# Reading an antibody interface with ThiS

The target is the thiamine biosynthesis protein ThiS, from Chlorobiaceae: MITITLNGRQREIQEGSTVEDILSIIGAEKQRVAVVVNENIVYPEKRGSVLLREKDQVEVLSFVAGG

The starting binder is an antibody Fv: VH: EVQLVESGGGLVQPGGSLRLSCAASGFTIDYNSIHWVRQAPGKGLEWVASIILAIGDKSYADSVKGRFTISADTSKNTAYLQMNSLRAEDTAVYYCARWNGQYPNGGEPTDRLDYWGQGTLVTVSS VL: DIQMTQSPSSLSASVGDRVTITCRASQSISNYLAWYQQKPGKAPKLLIYSASNLQSGVPSRFSGSRSGTDFTLTISSLQPEDFATYYCQQSDELPLTFGQGTKVEIK

Computed backbone of the complex, before any changes:
């Protein structure tokens, strides 16, 4: 288990989790979001390969639905 | 300190064009969406357009589709609204505003337009 | 498009009064509702987001609540600086839509 900060709250996740795994856990995997890890944008095509590490700062930003 | 400053408004004849700028400071537009909202004299607020750089998305109100184009230049931290084929009913103060929201992580939604510029007046008149 | 119906369109009140402004959405918008204050010649200022959350720096005399599709902005003790027009705004879907506004005048 490692600890990250997700949208300002600490969260324990399994070691070896990817950005895509975190999006799946919070229900955001098919939502209009931007993901920022340690101030770097992680684009959709990279989310399955970017590993999260102890103390990573993760922001998942939402946008208004387009209808 | 978060600030948005609009510029580029003025007097233009029907059918003319103007380009509005929204210069941002205290945050980077790369992560947030920018929205344009207008207010005709003595009237309420009307959403016009938005740009979300992080996902390459642009949206427009039906009243301006095909005439207005929203864009941004990240090197200048500035969003733009190109307004073509202007009509009298486009006369308004144009505001840019920052959308701020985080996807819920066990909490309530935070989606909002939290900072607005001072506005720039566009007058479309013969 | 989601219509936001705001009432009253104007009101007059004395300093110290409790003021209530209501806004009704034409469909469910969950808690995706914000309240703004606008003074003449100025941009709107965010007061409340997500129906009831107070924006940082906004006095605690302002509060928001929801019952179904009805939303309420309350000013618990009106101050002279609260003379302004107030707008609700749904943020559930594009196009973003605003109520017609409520002008609050100090007696």
């Amino acid at each position: 288990m490692i600890t990250i900060t997700l949208n300002g709250r600490q969260r324990e996740i399994q070691e070896g989790s990817t950005v895509e795994d975190i999006l799946s856990i919070i229900g955001a995997e098919k939502q209009r979001v931007a993901v920022v890890v340690n101030e770097n944008i992680v684009y959709p095509e990279k989310r399955g390969s970017v590993l999260l590490r102890e103390k990573d700062q993760v922001e998942v930003l939402s946008f208004v639905a387009g209808g | 300190e978060v600030q948005l400053v609009e510029s580029g408004g003025g007097l233009v004849q029907p059918g003319g064009s103007l380009r509005l700028s929204c210069a941002a400071s205290g945050f980077t537009i790369d992560y947030n969406s920018i929205h344009w909202v207008r207010q005709a004299p003595g009237k309420g607020l009307e959403w016009v357009a938005s740009i979300i750089l992080a996902i390459g998305d642009k949206s427009y109100a039906d009243s301006v589709k095909g005439r207005f184009t929203i864009s941004a230049d990240t090197s200048k931290n500035t969003a733009y609204l190109q307004m073509n084929s202007l009509r009298a009913e486009d006369t308004a103060v144009y505001y840019c505003a920052r959308w701020n929201g985080q996807y819920p992580n066990g909490g309530e939604p935070t989606d909002r337009l939290d900072y607005w510029g001072q506005g720039t007046l566009v007058t479309v008149s013969s | 498009d989601i219509q936001m119906t705001q009432s009253p369109s104007s009101l007059s009140a004395s300093v110290g009064d409790r003021v209530t402004i209501t806004c009704r959405a034409s469909q469910s918008i969950s808690n995706y509702l914000a309240w703004y204050q606008q003074k003449p010649g100025k941009a709107p200022k965010l007061l409340i987001y997500s129906a009831s959350n107070l924006q940082s720096g906004v006095p605690s005399r302002f509060s928001g609540s929801r019952s179904g599709t009805d939303f309420t902005l309350t000013i618990s003790s009106l101050q002279p600086e609260d003379f302004a027009t107030y707008y609700c705004q749904q943020s559930d879907e594009l196009p973003l839509t605003f109520g017609q506004g409520t002008k609050v005048e100090i007696k």

The site spans strand residues such as L6, R11, V33 and V60, helical I26 and P44, loop residue R32, and the C-terminal tail from F63 to G67. Binder residues are marked HC (heavy chain) or LC (light chain), and unmarked residues belong to the target. Numbering is sequential along each chain, not by an antibody scheme.

Every structure and outcome here is computed, and none is measured in an assay. Each trial mutates the best design so far, called the template, and is compared with it.

## The heavy-chain loops

Trial 1 combines HC A54V, W99G and Y103L. HC A54 grazes A34 and Y43, while HC W99 packs on F63 and V64 and hydrogen-bonds to the S62 backbone. HC Y103 lies against a patch including I26, A28, V33 and V60. Against the template, the variant loses heavily on predicted affinity and is dropped. No reliable complex emerges. Removing two well-packed aromatics is a plausible cause, though the mutations cannot be separated.

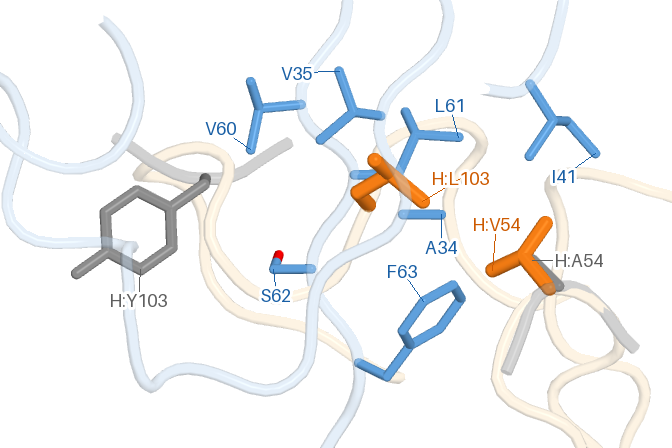
HC Y103L and A54V near A34, V60 and F63, with old side chains gray, new ones orange and target residues blue. Each close-up shows one of several predicted models, with close polar atoms joined by dashes; the text goes by what most predictions agree on, which may be fewer bonds.

Trial 2 is HC N105D, in CDR-H3. The asparagine packs on L6 and forms hydrogen bonds involving L6, R9 and R11. The predicted binding call is a gain, and the variant becomes the template. The aspartate packs on L6 and I26 and forms a salt bridge with R11. Pairing opposite charges apparently outweighs the lost hydrogen bonds.

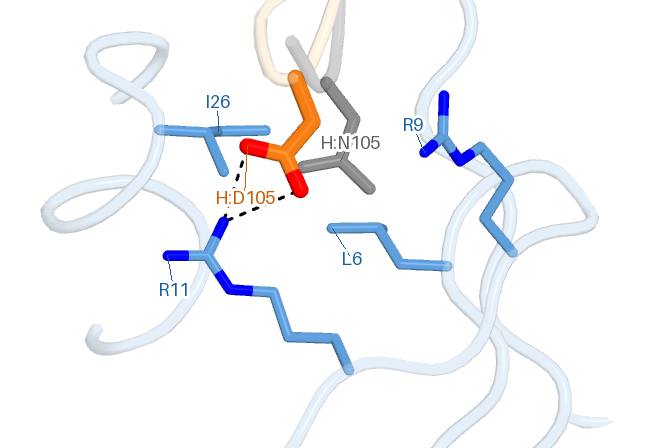
HC N105D with L6, R9, R11 and I26.

Trial 3 is HC Y31R, in CDR-H1. The tyrosine rests on V36 and I41 and hydrogen-bonds to the E39 backbone. The computed effect on binding is favorable, so the mutation is kept. Arginine retains the V36 and E39 contacts but gives up I41, and hydrogen bonds appear from HC Q102 to S62 and HC Y103 to I26. The local contacts do not explain the gain, although a positive charge may suit nearby E59.

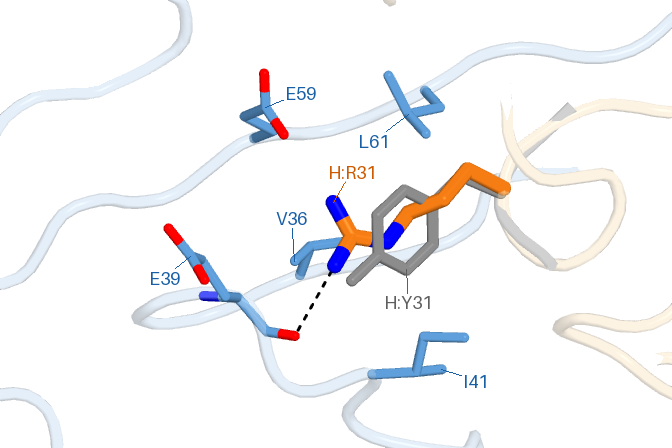
HC Y31R with V36, E39, I41 and E59.

## Around R32 and the target's tail

Trial 4 combines HC I55L, HC D111E and LC L94N. HC I55 brushes V33, P44 and R47, and HC D111 hydrogen-bonds to S62. LC L94 packs on V64 and G66 and shares a backbone hydrogen bond with A65. The set shifts predicted binding unfavorably and is discarded. HC L55 packs on R32, V33 and F63, and HC E111 keeps the S62 bond, but LC N94 retains only V64. A polar side chain may hold this nonpolar tail less well.

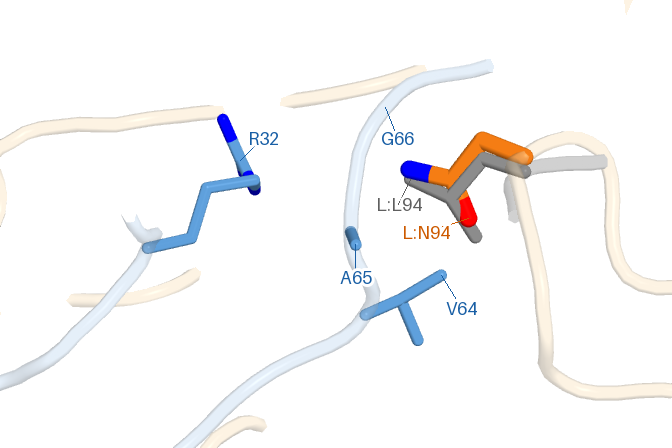
LC L94N with V64, A65 and G66.

Trial 5 is HC D57E, at a CDR-H2 position that forms a salt bridge with R32. The variant ties on predicted affinity, so the template stands. Glutamate makes the same bridge, suggesting that flexible R32 accommodates either length of acid.

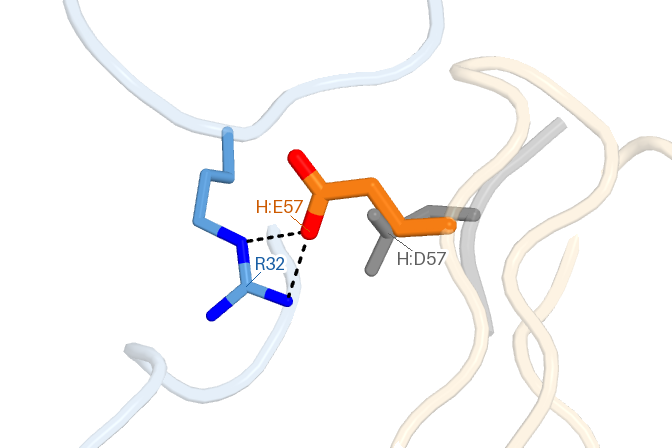
HC D57E with R32.

Trial 6 combines HC I52F, HC D57E and LC D92Y. HC I52 packs on F63, HC D57 pairs with R32, and LC D92 only skims V64 and A65. The computed call is a gain, and all three are carried forward. HC F52 covers V33 and A34 as well as F63, and HC E57 adds packing to its salt bridge. LC Y92 packs on A65 and G66 and makes backbone hydrogen bonds to both, while LC L94 loses its bond to A65. Since HC D57E alone is neutral, the aromatics probably contribute by covering more nonpolar surface, in unknown shares.

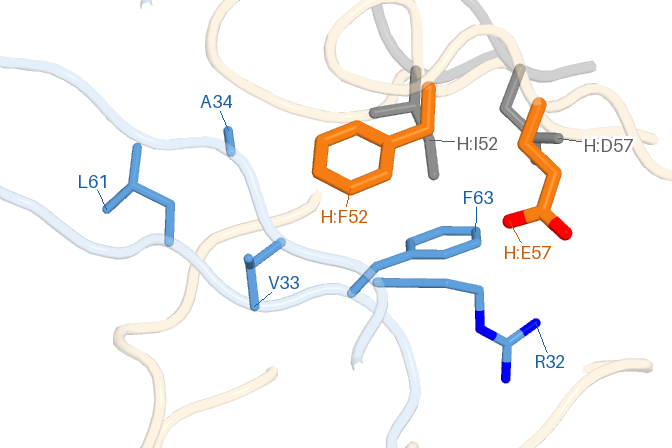
HC I52F and D57E with R32, V33, A34 and F63.

Trial 7 is the reversal HC R31Y. In this template, the arginine forms a salt bridge with E59 and packs on L61. The predicted effect is unfavorable, and arginine stays. Tyrosine returns to V36, I41 and the E39 backbone. Arginine thus comes out ahead in two backgrounds, plausibly through its charge, although the bridge appears only in the later one.

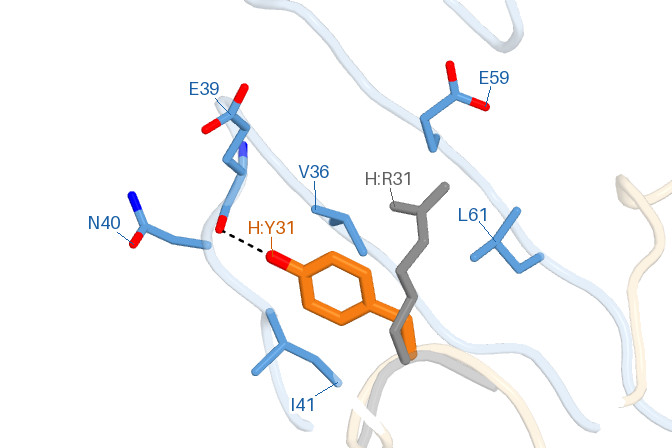
HC R31Y with V36, I41, E59 and L61.

Trial 8 is LC E93D, at a CDR-L3 residue packed on G66. It leaves predicted binding about where it was and is not adopted. Aspartate touches G66 too, and neither acid has a charged partner, so length probably matters little.

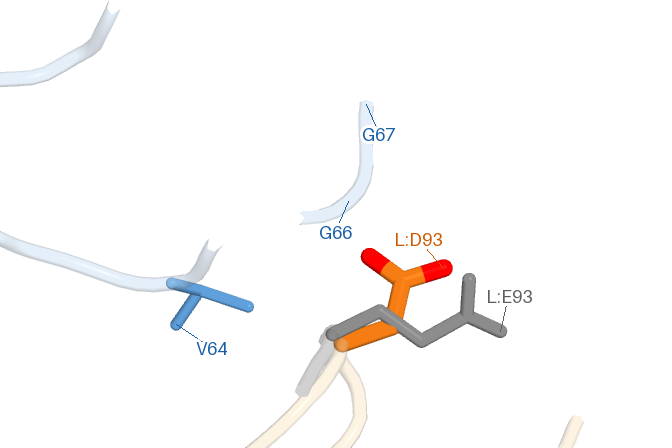
LC E93D with V64, G66 and G67.

Trial 9 combines HC H35Q, LC N53T and LC L94I. HC H35 packs on F63, LC N53 has no consistent target contact, and LC L94 now packs on F63 and V64. The variant wins on predicted affinity and becomes the template. HC Q35 and LC I94 both touch F63, while LC T53 remains uninvolved. Elsewhere, HC Y103 and D111 gain hydrogen bonds to the backbones of I26 and V64, respectively. A subtle reseating around F63 may be responsible, but no single mutation can be credited.

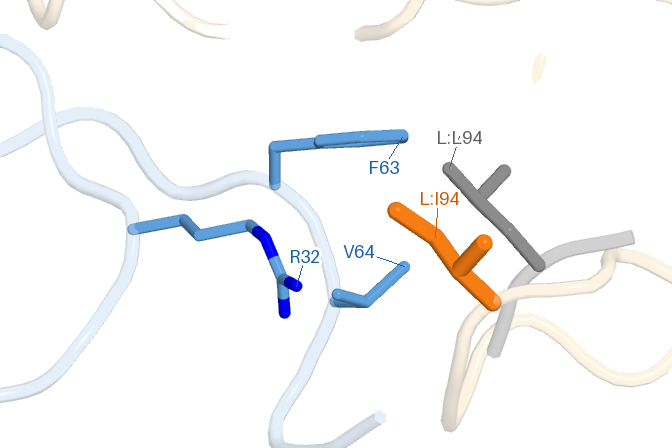
LC L94I with R32, F63 and V64.

## The contacts flanking F63

Trial 10 combines HC F52G, HC Y103E and LC Y32F. HC F52 spans R32, V33, A34 and F63, HC Y103 occupies its patch around V60, and LC Y32 packs on A65. The predicted call is a large loss, and the set is rejected. The complex cannot be modelled with confidence. Glycine presumably leaves a gap, while glutamate puts a charge against mostly nonpolar surface.

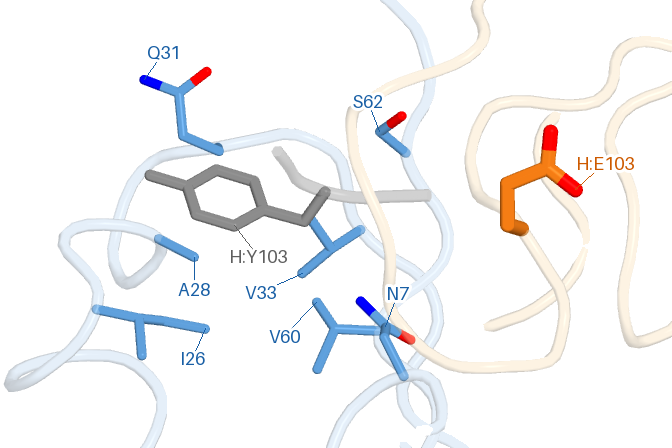
HC Y103E with I26, A28, V33 and V60.

Trial 11 combines HC I55V, LC E93I and LC I94F. HC I55 packs on R32 and P44, LC E93 on G66, and LC I94 on F63. The computed effect is strongly unfavorable, and none is kept. HC V55 and LC I93 make only glancing contacts. LC F94 reaches F63 and V64, but the I26 and V64 hydrogen bonds gained in trial 9 disappear. Lost packing and a bulky ring nudging the tail could both contribute.

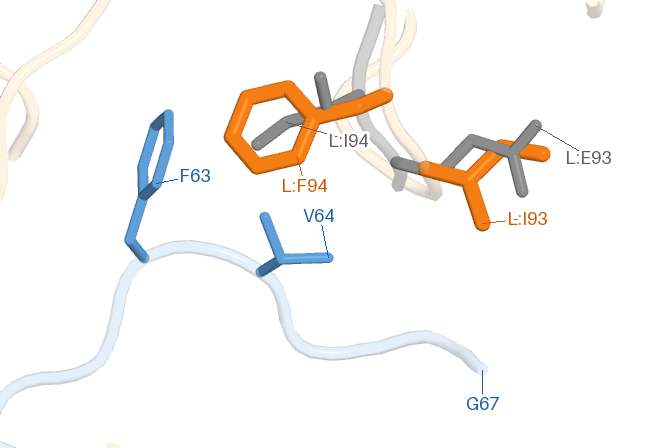
LC I94F and E93I with F63, V64 and G67.

Trial 12 combines HC S50R, E57Q and G101A. HC S50 sits against F63, HC E57 pairs with R32, and HC G101 shares a backbone hydrogen bond with S62. Together they shift predicted binding sharply for the worse, so the template is unchanged. There is no dependable structure to inspect. Arginine may crowd F63, glutamine cannot form a salt bridge, and alanine may restrict the loop's backbone.

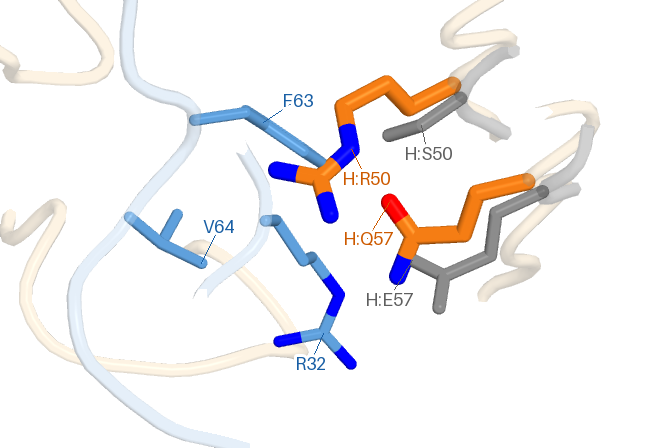
HC E57Q and S50R with R32, F63 and V64.

## CDR-H3 and its neighboring loops

Trial 13 is HC D105S. The aspartate bridges to R11 and packs on I26. The variant loses on predicted affinity and is set aside. Serine keeps I26 but has no bond to R11. Aspartate now outperforms both neutral residues seen here, which supports charge pairing as the reason.

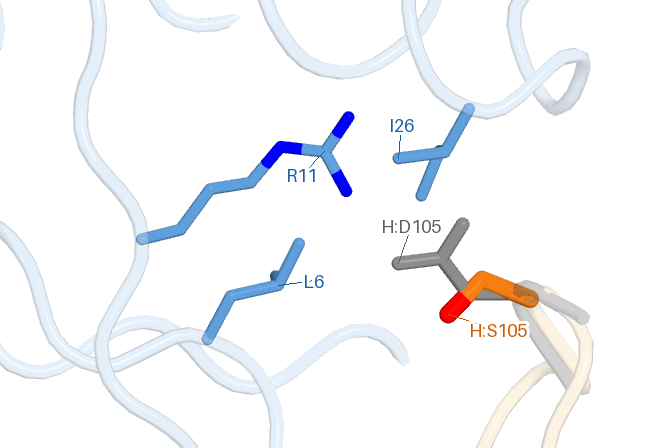
HC D105S with L6, R11 and I26.

Trial 14 combines HC Q102Y, LC Y92D and LC I94L. HC Q102 packs on N7, LC Y92 holds A65 and G66, and LC I94 touches F63. The predicted call is a loss, and the set is dropped. HC Y102 adds packing on E59 and L61 and a hydrogen bond to E59, and LC L94 regains V64. LC D92, however, loses both backbone bonds to the tail. That loss may outweigh the new contacts.

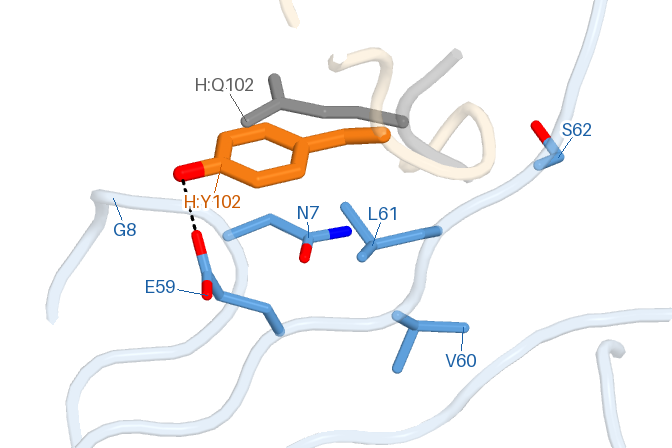
HC Q102Y with N7, E59 and L61.

Trial 15 combines HC S33A, F52V and Y103A. HC S33 and F52 both pack on F63, the latter also on R32 through A34. HC Y103 packs around V60 and hydrogen-bonds with N7, I26, G27 and V60. The computed effect is highly unfavorable, and the template stays. No convincing bound arrangement is found. The smaller side chains probably leave both aromatic sites underfilled.

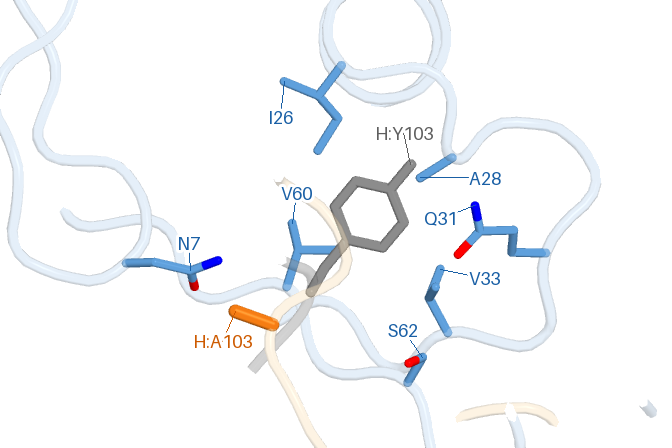
HC Y103A with I26, A28, V33 and V60.

Trial 16 is LC S91R, at a serine that lightly touches V64 and A65. It shifts predicted binding very unfavorably and is rejected. Arginine makes the same faint contacts, while HC R31 leaves L61 and the hydrogen bonds from HC Y103 to I26 and HC D111 to V64 vanish. Direct contacts do not explain so large a loss. The long, charged side chain may disturb neighboring binder loops.

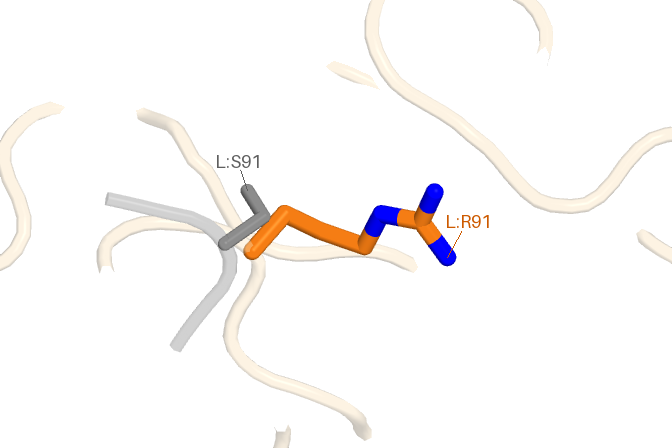
Close-up of LC S91R, with no target residue near enough to be drawn.

Trial 17 combines HC D30E, HC Y103D and LC S91Y. HC D30 packs on I41 and hydrogen-bonds to Y43, HC Y103 fills its usual patch, and LC S91 grazes the tail. The variant loses badly on predicted affinity and is discarded. Its placement on the target is unresolved. An acid at HC 103 and bulk at LC 91 both echo earlier losses, so either could be responsible.

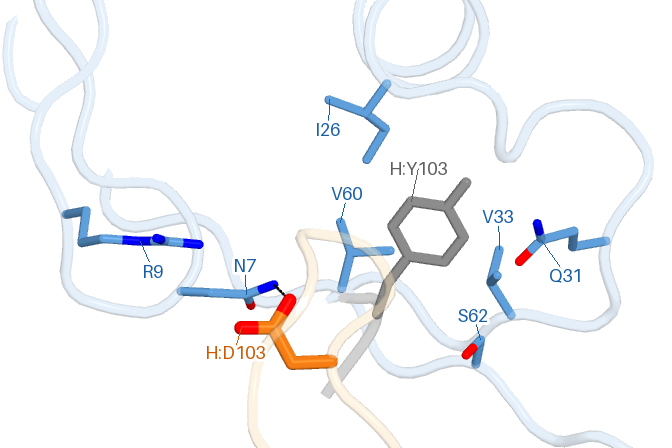
HC Y103D with I26, Q31, V33 and V60.

## What ThiS wants from a binder

The best design overall comes from trial 9: VH: EVQLVESGGGLVQPGGSLRLSCAASGFTIDRNSIQWVRQAPGKGLEWVASIFLAIGEKSYADSVKGRFTISADTSKNTAYLQMNSLRAEDTAVYYCARWNGQYPDGGEPTDRLDYWGQGTLVTVSS VL: DIQMTQSPSSLSASVGDRVTITCRASQSISNYLAWYQQKPGKAPKLLIYSASTLQSGVPSRFSGSRSGTDFTLTISSLQPEDFATYYCQQSYEIPLTFGQGTKVEIK

It carries HC Y31R, H35Q, I52F, D57E and N105D with LC N53T, D92Y and L94I. Its interface is modelled with confidence, and it is predicted to bind far better than the start.

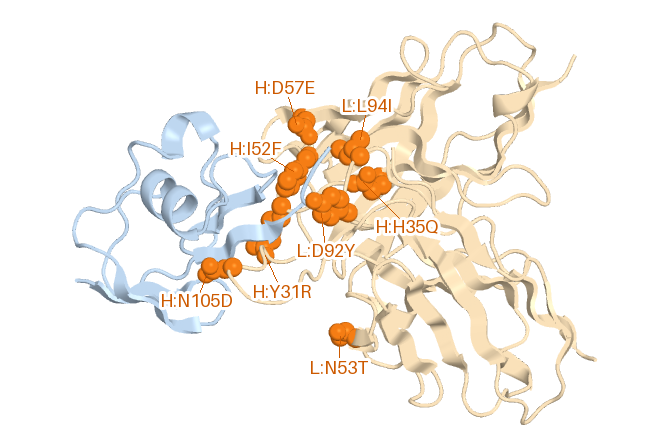
The whole final complex, with the target pale blue, the binder pale orange and side chains that differ from the start as orange spheres.

The predictions favor a nonpolar center built on aromatics: HC Y103 against I26, A28, V33 and V60, with HC F52 and W99 around F63. Every variant that replaces one of these fares far worse, though always alongside other mutations. Along the tail, the preferred combination is tyrosine at LC 92, whose backbone pairs with A65 and G66, and an aliphatic residue at LC 94.

Around that center, the predictions favor complementary charges. Single mutations support aspartate at HC 105 for R11 and arginine at HC 31 near E59. Either acid serves at HC 57, opposite R32.

They argue against shrinking the aromatics, placing an acid at HC 103 or removing the charges at HC 31 and 105. They also disfavor bulk at LC 91, even though it scarcely meets the target, and more tentatively at HC 50 and LC 94.